# Editing a minibinder against prolyl aminopeptidase

The starting design is a 65-residue minibinder with two helices joined by a loop, and it lies against prolyl aminopeptidase mainly through its first helix. Every structure and binding outcome here is a computer prediction, with nothing measured at the bench.

The target, possibly one domain of the enzyme, is: MEAATGTTTVTVTVPDEERGGAAGTGPVRLFCTDHGGDGPPLLLLHGLAGHCGEWEALAARFAATHRVIAFDARGSGQSTRRPGDVTRAAHVRDVRAVAHRFGLAGEDTVLVGQSMGGLTALLTAAAHPEVCRALVLIEAGPGGPAPELPEQIGSWLDSWPVPFPDVEAAEAFFGGGPAGRAWAAGLAPGPGGLHPRVDRDVMVASVRENAHHDYWDAWDRVRCPALVLRGESGTMKPDEADRMRARHPATRIAVIPGAGHDAHLDNTPAVYEEMAHYLRDPRQ

The starting binder is: MDEERLAYLMREYAETVRLMPVLVPIYMKYLERGRFTDERKRRYVRQQRSLISRAEKILEEIERV

The predicted pose of the binder on its target:
């Protein structure tokens, strides 16, 4: 008999302010997915301009052993499109609000983040060192000043042929395969085809802090063990991962074969295997 | 020679060039559906020119590695 263990959706509402984002906004609504399960919690954070649907395949693999929660970051997916506060601090508060809403103890919770979602996970663990059991960082780290990043993000989003005429066009644009399908699934039906669920200017503003800042001081405050997953052809440099381990010896590094920056999509089975192995005993 | 940097640039070049022909069938669908406005045409030209410029810049960076 097919089990009706279903993914459920919940909206979490958080206060908002004007910090680099839209003026005159109301509270931020966060679209959350609860994949169920009775095991230790995994809280999954997607990267810039992404959506929580990217985690579907990984969540399905973990559902038998973990409780899996994901959500759309502010400014993305089905969450509030134009938040007033686009700072990383606001994203950290969102993680805490979501964790609280789902009754996650924190000390049993594993934070899993890809790219900018990994940075948010890192910052959350740094600000609340007693509550995070472990970090899994996919193509993510403390970074360095990236002064060209805001312009690069704007140019990237400007390059999207919007509205996409159909899902096949979107999948091809995003490179096909699992990553292409996941990125296309993040688009919304509308007049003339499929439309982005992100606002270009909100996404650019969301990385403005990164232009002049790194987060190595926050990394020094992380107390929990960490797993760093690099894509074989990803953008995270080996030197950054090595430096993370040097400053935080409870860091383990693995390279995901056949995967780029979207490693959680490019090779979900390998990401699952590395995480499952690690999560049996993260402190070892 | 920085082999990691070179490999990164070569992949970025390949992705940039890949998008040039990928845009063609996408914009052909707009045309076939009667939605290929003057603004759509200008956007297509602008996007293709942007990709060409980016590909040339990447090649210049490869030469400097």
């Amino acid at each position: 008999m097919e089990a009706a263990t279903g993914t459920t959706t919940v909206t979490v509402t958080v206060p908002d302010e004007e910090r680099g984002g839209a003026a005159g906004t109301g509270p931020v609504r966060l679209f959350c997915t609860d994949h169920g399960g009775d095991g230790p919690p995994l809280l999954l954070l997607h990267g810039l301009a992404g959506h929580c649907g990217e985690w579907e395949a990984l969540a399905a693999r973990f559902a038998a052993t973990h409780r899996v929660i994901a959500f759309d970051a502010r400014g993305s997916g089905q969450s509030t499109r134009r938040p007033g506060d686009v700072t990383r601090a606001a994203h950290v508060r969102d993680v805490r609000a979501v964790a609280h809403r789902f009754g996650l103890a924190g000390e049993d919770t594993v934070l899993v983040g890809q790219s900018m979602g990994g940075l948010t996970a890192l910052l959350t663990a740094a600000a609340h060192p007693e509550v995070c059991r472990a970090l899994v960082l996919i193509e993510a780290g403390p970074g360095g000043p990236a002064p060209e990043l805001p312009e690069q993000i704007g140019s990237w989003l400007d390059s999207w042929p919007v509205p996409f005429p159909d899902v096949e066009a979107a999948e091809a644009f995003f490179g096909g395969g699992p990553a292409g399908r996941a990125w296309a699934a993040g688009l919304a039906p509308g007049p003339g085809g499929l439309h982005p669920r992100v606002d270009r200017d909100v996404m650019v503003a969301s990385v403005r802090e990164n232009a002049h800042h790194d987060y190595w001081d926050a990394w020094d405050r992380v107390r929990c063990p960490a797993l760093v997953l690099r894509g074989e052809s990803g953008t995270m440099k080996p030197d950054e991962a090595d430096r993370m381990r040097a400053r935080h010896p409870a860091t383990r590094i693995a390279v995901i074969p056949g995967a780029g920056h979207d490693a959680h999509l490019d090779n979900t089975p390998a990401v699952y295997e590395e995480m499952a192995h690690y999560l049996r005993d993260p402190r070892q | 020679m920085d082999e990691e940097r070179l490999a990164y640039l070569m992949r970025e070049y390949a992705e940039t060039v890949r998008l040039m022909p990928v845009l063609v069938p996408i914009y052909m669908k707009y045309l076939e559906r009667g939605r290929f406005t003057d603004e759509r045409k200008r956007r297509y030209v602008r996007q293709q020119r942007s990709l060409i410029s980016r590909a040339e810049k990447i090649l210049e960076e490869i030469e400097r590695v």

The binder's first helix follows a proline-rich target loop and the helix beyond it. Binder residues Leu19, Val22, Leu23, Ile26 and Tyr27 cover a nonpolar patch formed by the target's Pro161, Pro165, Ala169, Ala172 and Phe173. Around them, the binder's Arg18 and Tyr30 hydrogen-bond to target backbone, and its Lys29 and Arg33 pair with the target's Asp166. From the second helix, Arg40, Arg43 and Gln47 reach the target backbone between Asp158 and Val162.

Each mutant is built on and compared with the working design, meaning the best one so far.

## Glutamine 47 to histidine

With glutamine 47 changed to histidine, the binder is predicted to be about on par with the working design. Gln47, on the second helix, rests against the target's Ser159 and hydrogen-bonds to its backbone, and histidine does the same. Both side chains carry nitrogen donors, which probably makes them interchangeable here. Glutamine stays.

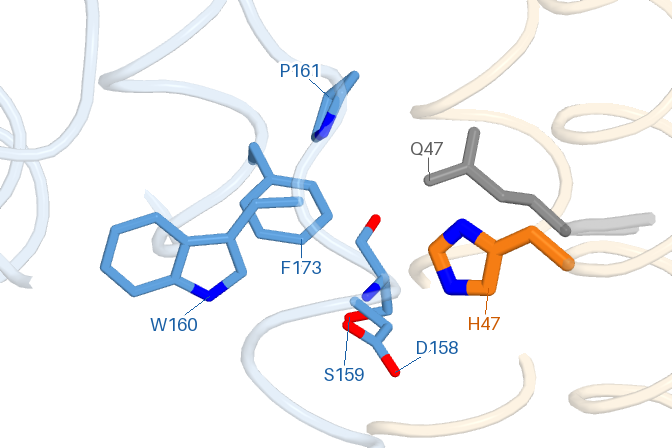
Glutamine 47 to histidine near the target's Ser159, with the old side chain in gray, the new one in orange and target residues in blue. Here and below, any dashes link polar atoms that lie close in one sampled model; only those that persist from model to model count as bonds in the text.

## Arginine 18 to tyrosine

The bottom line on arginine 18 to tyrosine is much poorer predicted binding. Arg18 reaches from the first helix to the backbone of the target's Ala172 and Phe173, where a long, flexible donor suits the carbonyls near a helix end. The mutant has no reliable placement on the target, so I can only infer that a stiff ring cannot do this job. The edit is dropped.

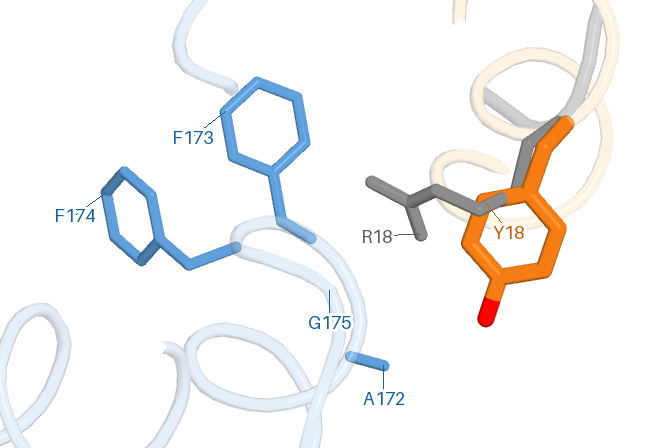
Arginine 18 to tyrosine, laid onto the earlier design's pose beside the target's Ala172 and Phe173.

## Arginine 11 to threonine and arginine 33 to tyrosine

Think of arginine 11 to threonine with arginine 33 to tyrosine as a large downgrade to modelled binding. In the working design, Arg11 leans on the target's Ser233, while Arg33 hydrogen-bonds to the backbone of Pro165 and forms a salt bridge with Asp166. The mutant finds no convincing pose. Losing the charge beside Asp166 is a plausible cause, but the edits come together and neither can be singled out. Both arginines stay.

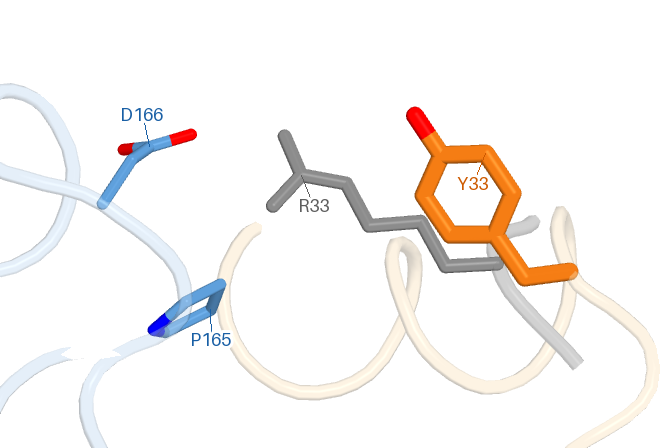
Arginine 33 to tyrosine, laid onto the earlier design's pose near the target's Pro165 and Asp166.

## Valine 22 to isoleucine

The verdict on valine 22 to isoleucine is sharply reduced binding in the prediction. Val22 sits against the target's Ala172. Isoleucine contacts Phe173 instead, and farther along the helix the binder's Tyr30 loses its packing against Pro163. The fit over that small alanine may be so close that one extra carbon shifts the helix. Valine is kept.

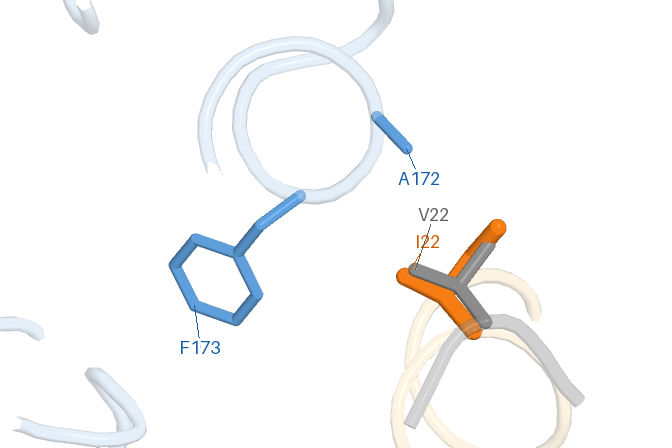
Valine 22 to isoleucine beside the target's Ala172 and Phe173.

## Valine 22 to tyrosine and tyrosine 30 to leucine

Changing valine 22 to tyrosine and tyrosine 30 to leucine gives a binder expected to be far looser than the working design. The edits remove both the small side chain facing the target's Ala172 and the ring that lies on Pro163 and Pro165 while hydrogen-bonding to the loop's backbone. No dependable complex emerges, and this mutant alone cannot divide the blame. Neither edit is carried forward.

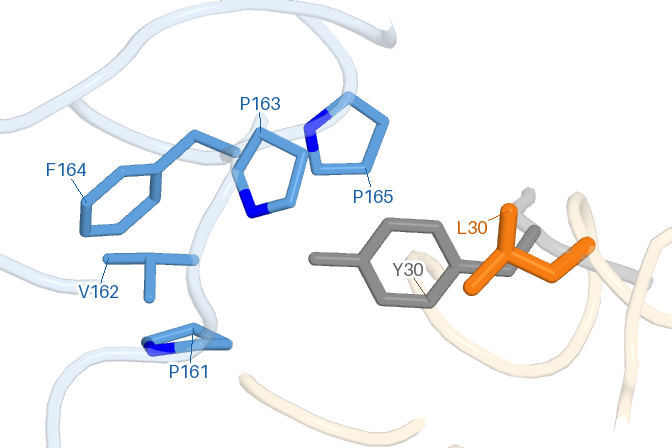
Tyrosine 30 to leucine in the double mutant, laid onto the earlier design's pose along target residues Pro161 to Pro165.

## Alanine 7 to glutamate

For alanine 7 to glutamate, the bottom line is poorer computed binding. Neither side chain keeps a steady contact with the target from this spot early in the first helix. The binder's Tyr30 does lose its packing on Pro163, but the contacts do not explain how so distant an edit would cause that. Alanine stays.

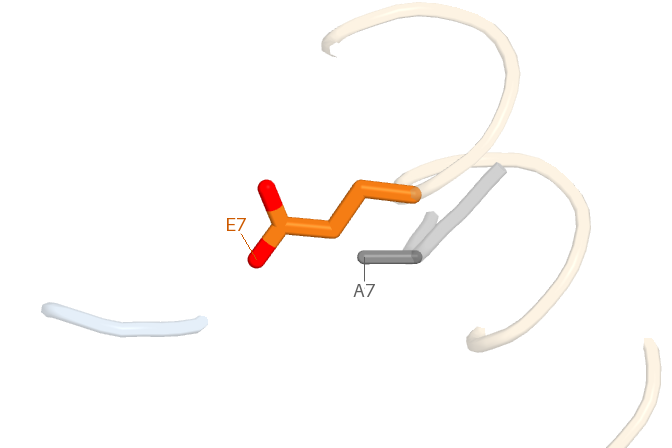
Alanine 7 to glutamate, with no target residue close enough to draw.

## Tyrosine 30 to leucine

Think of tyrosine 30 to leucine, on its own, as a severe downgrade to predicted binding. Tyr30 hydrogen-bonds to the backbone of the target's Pro161 and Pro163 and lies against Pro163 and Pro165. With leucine, the binder has no trustworthy pose. Aromatic rings pack well on prolines, and leucine offers neither ring nor hydroxyl, so either loss could matter. This edit could by itself account for the earlier double mutant, leaving the effect of tyrosine at 22 unknown. Tyr30 is retained.

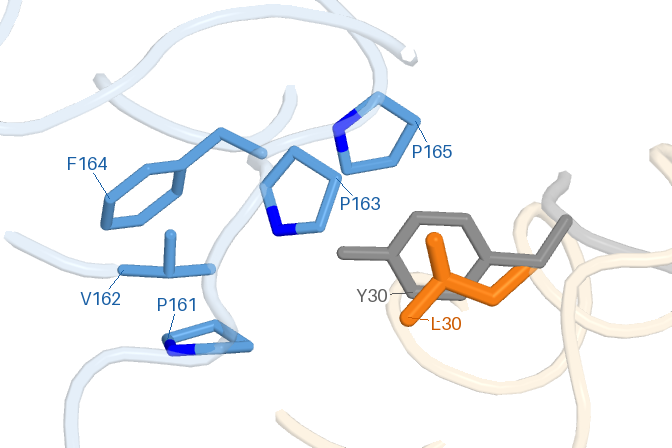
Tyrosine 30 to leucine beside target residues Pro161 to Pro165.

## Phenylalanine 36 to methionine and isoleucine 58 to leucine

The verdict on phenylalanine 36 to methionine with isoleucine 58 to leucine is improved binding, as modelled. Position 36 lies in the binder's loop and 58 in its second helix, and neither touches the target consistently before or after. The binder's Arg40 even gives up its hydrogen bond to the backbone of Val162. The contacts leave the gain unexplained, though the binder's own packing may be involved, and neither edit can take the credit alone. Both enter the working design.

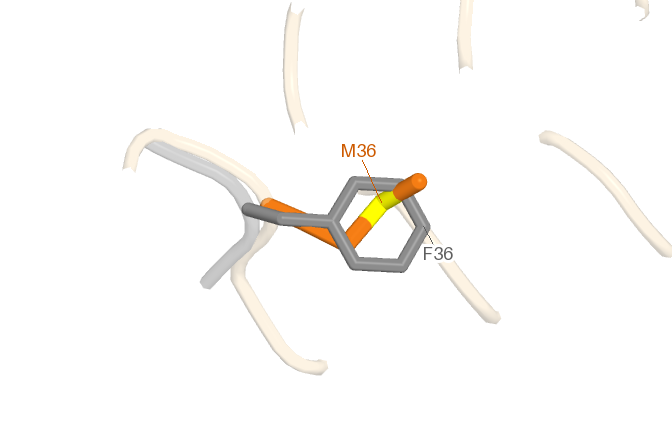
Phenylalanine 36 to methionine, with no target residue near enough to show.

## Leucine 23 to methionine

With leucine 23 changed to methionine, the binder is predicted to be looser than the working design. Leu23 packs against the target's Phe173. Methionine keeps that contact and also reaches Pro161, while the binder's Gln47 gains a hydrogen bond to the backbone of Asp158. Added contacts evidently need not help, and leucine's shape may simply suit the aromatic ring better. Leucine stays.

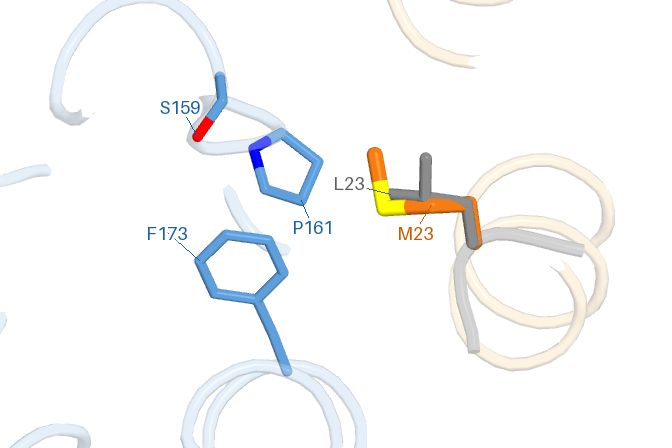
Leucine 23 to methionine near the target's Pro161 and Phe173.

## Arginine 43 to lysine

The bottom line on arginine 43 to lysine is improved predicted binding. Like the arginine, lysine reaches from the second helix to hydrogen-bond with the backbone of the target's Asp158 and Trp160. The binder's Tyr30 now also packs against Pro161. Perhaps the smaller charged tip serves the same carbonyls while letting the loop settle closer. Lys43 joins the working design.

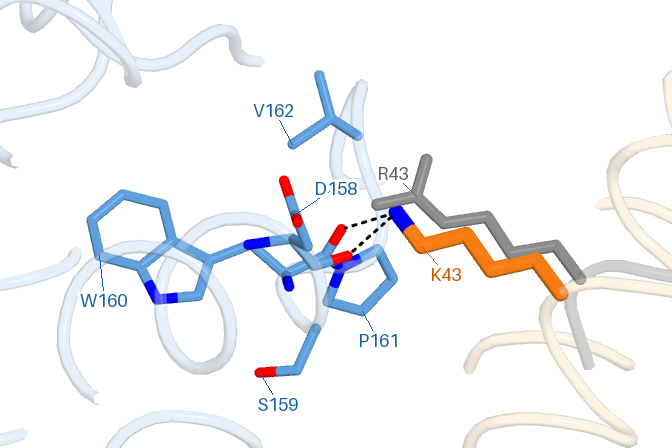
Arginine 43 to lysine beside target residues Asp158 to Val162.

## Leucine 23 to isoleucine and tyrosine 27 to asparagine

Think of leucine 23 to isoleucine with tyrosine 27 to asparagine as a downgrade to expected binding. Isoleucine still meets the target's Phe173, but the short, polar asparagine loses the contact that Tyr27 makes with Pro161. Uncovering that proline is a reasonable suspect, although the altered branching at 23 could also contribute. Both edits are set aside.

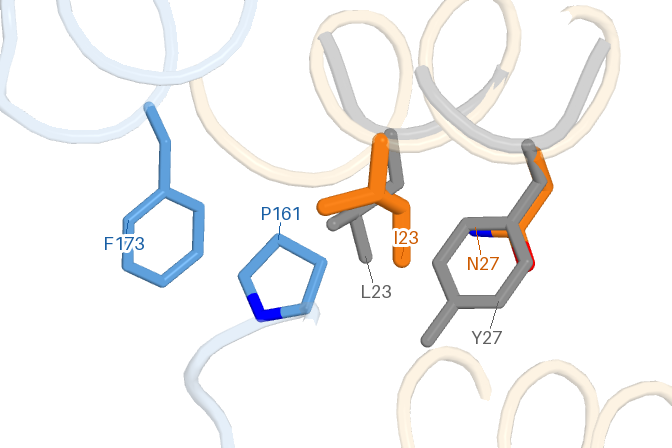
Leucine 23 to isoleucine and tyrosine 27 to asparagine, with the target's Pro161 and Phe173.

## Isoleucine 26 to phenylalanine

The verdict on isoleucine 26 to phenylalanine is greatly reduced computed binding. In the working design, Ile26 sits in the middle of the nonpolar patch, among the target's Pro161, Pro165, Ala169 and Phe173. The mutant yields no credible pose. I suspect the hollow fits a compact aliphatic group and has no room for a broad, rigid ring. Isoleucine stays.

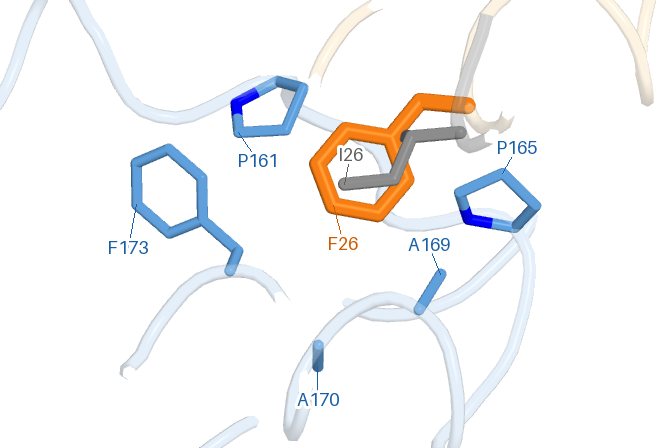
Isoleucine 26 to phenylalanine among the target's Pro161, Pro165, Ala169 and Phe173.

## Glutamine 47 to threonine

Changing glutamine 47 to threonine gives a binder predicted to be tighter than the working design. Threonine still rests on the target's Ser159 but drops the backbone hydrogen bond, and the binder's Tyr8 gains contact with Thr235 elsewhere. Glutamine and histidine both make that bond and fare alike, so it appears dispensable, and a shorter side chain may let the binder seat better. Thr47 is carried forward.

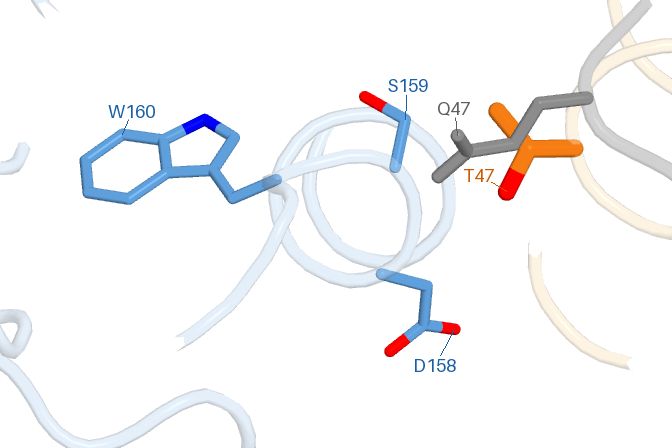
Glutamine 47 to threonine beside the target's Asp158, Ser159 and Trp160.

## Arginine 18 to leucine

For arginine 18 to leucine, the bottom line is poorer modelled binding. Leucine cannot make arginine's hydrogen bonds to the backbone of the target's Ala172 and Phe173, and it finds no lasting contact in their place. The loss is milder than with tyrosine, though the working design has changed since then. Both results suggest this site wants a long, flexible donor, and Arg18 stays.

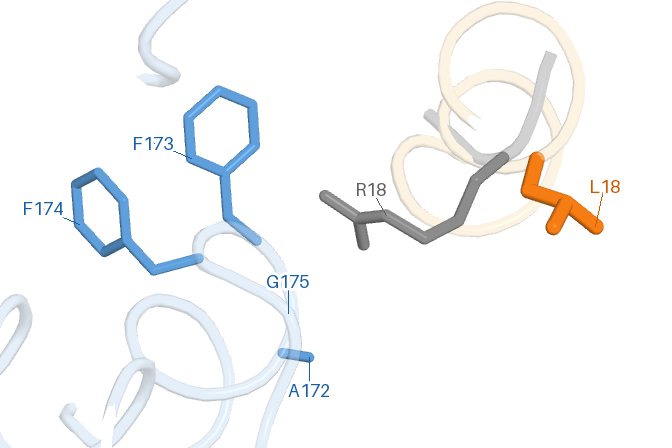
Arginine 18 to leucine near target residues Ala172 to Gly175.

## Glutamate 61 to glutamine

Think of glutamate 61 to glutamine as a neutral edit for predicted binding. Late in the second helix, neither side chain has a stable contact with the target. The binder's Arg5 is no longer close to the like-charged Lys237 of the target, but this brings no clear benefit. The working design keeps glutamate.

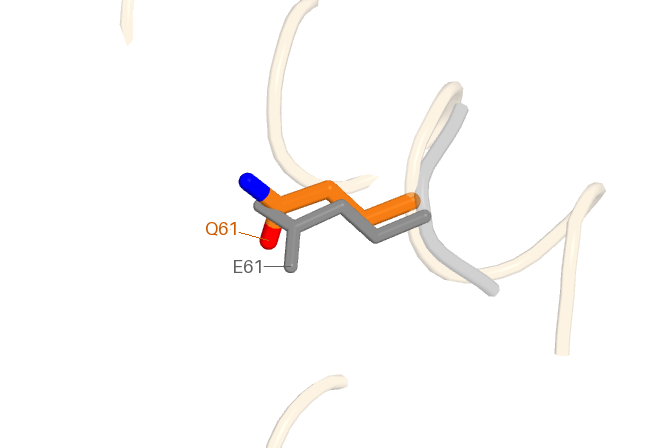
Glutamate 61 to glutamine, with no target residue within drawing distance.

## Isoleucine 26 to glutamate

The verdict on isoleucine 26 to glutamate is drastically reduced binding in the model. Where Ile26 nestles among the target's Pro161, Pro165, Ala169 and Phe173, glutamate would bury a charge with no partner, and the mutant has no well-defined pose. Together with phenylalanine, this suggests the site demands both nonpolar chemistry and the proper size. The edit is discarded.

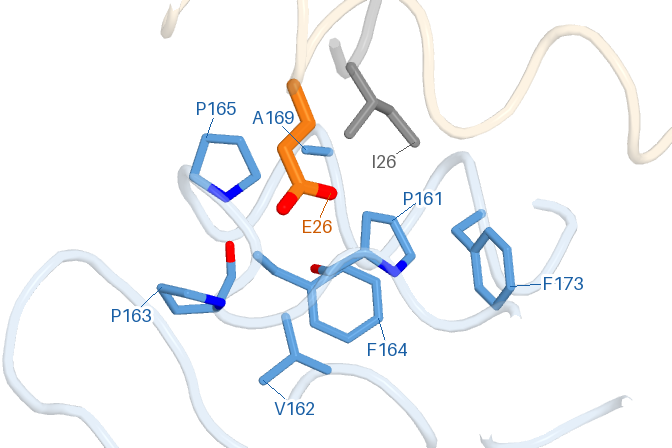
Isoleucine 26 to glutamate, laid onto the earlier design's pose near the target's Pro161, Pro165, Ala169 and Phe173.

## The final design

The best design overall carries phenylalanine 36 to methionine, arginine 43 to lysine, glutamine 47 to threonine and isoleucine 58 to leucine. It is predicted to bind far better than the start, with a confidently modelled interface.

Its sequence is: MDEERLAYLMREYAETVRLMPVLVPIYMKYLERGRMTDERKRKYVRTQRSLISRAEKLLEEIERV

The first helix is unchanged in sequence. At the margins of the interface, the binder's Glu4 touches the target's Pro238, its Arg35 hydrogen-bonds to the backbone of Gly192, and its Lys57 forms a salt bridge with Glu148. None of these binder positions is tested by an edit.

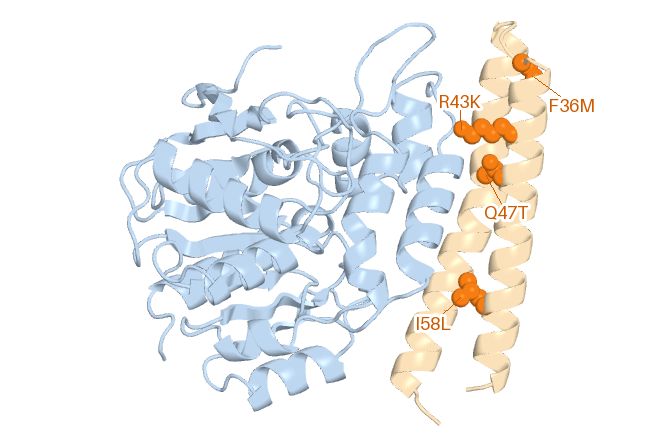
The whole final complex, with the target in pale blue, the binder in pale orange and the side chains that differ from the start as orange spheres.

## What this target wants from a binder

The predictions favor a helix that fits closely over the nonpolar patch from the target's Pro161 to Phe173. On the binder, that means a compact isoleucine at 26, a small valine at 22 and leucine at 23, probably supported by a ring at 27. They also favor tyrosine at 30 against the proline-rich loop and arginine at 18 for the backbone of Ala172 and Phe173. Positive charge facing Asp166 looks worth keeping, although Arg33 is never edited alone.

Along target residues Asp158 to Trp160, the predictions prefer smaller polar side chains, with lysine at binder position 43 and threonine at 47. They argue against a bulky ring or an acid at 26, extra bulk at 22, and replacements at 18 or 30 that give up the backbone hydrogen bonds. Positions away from the target can move predicted binding either way, and an added contact is no guarantee of a gain.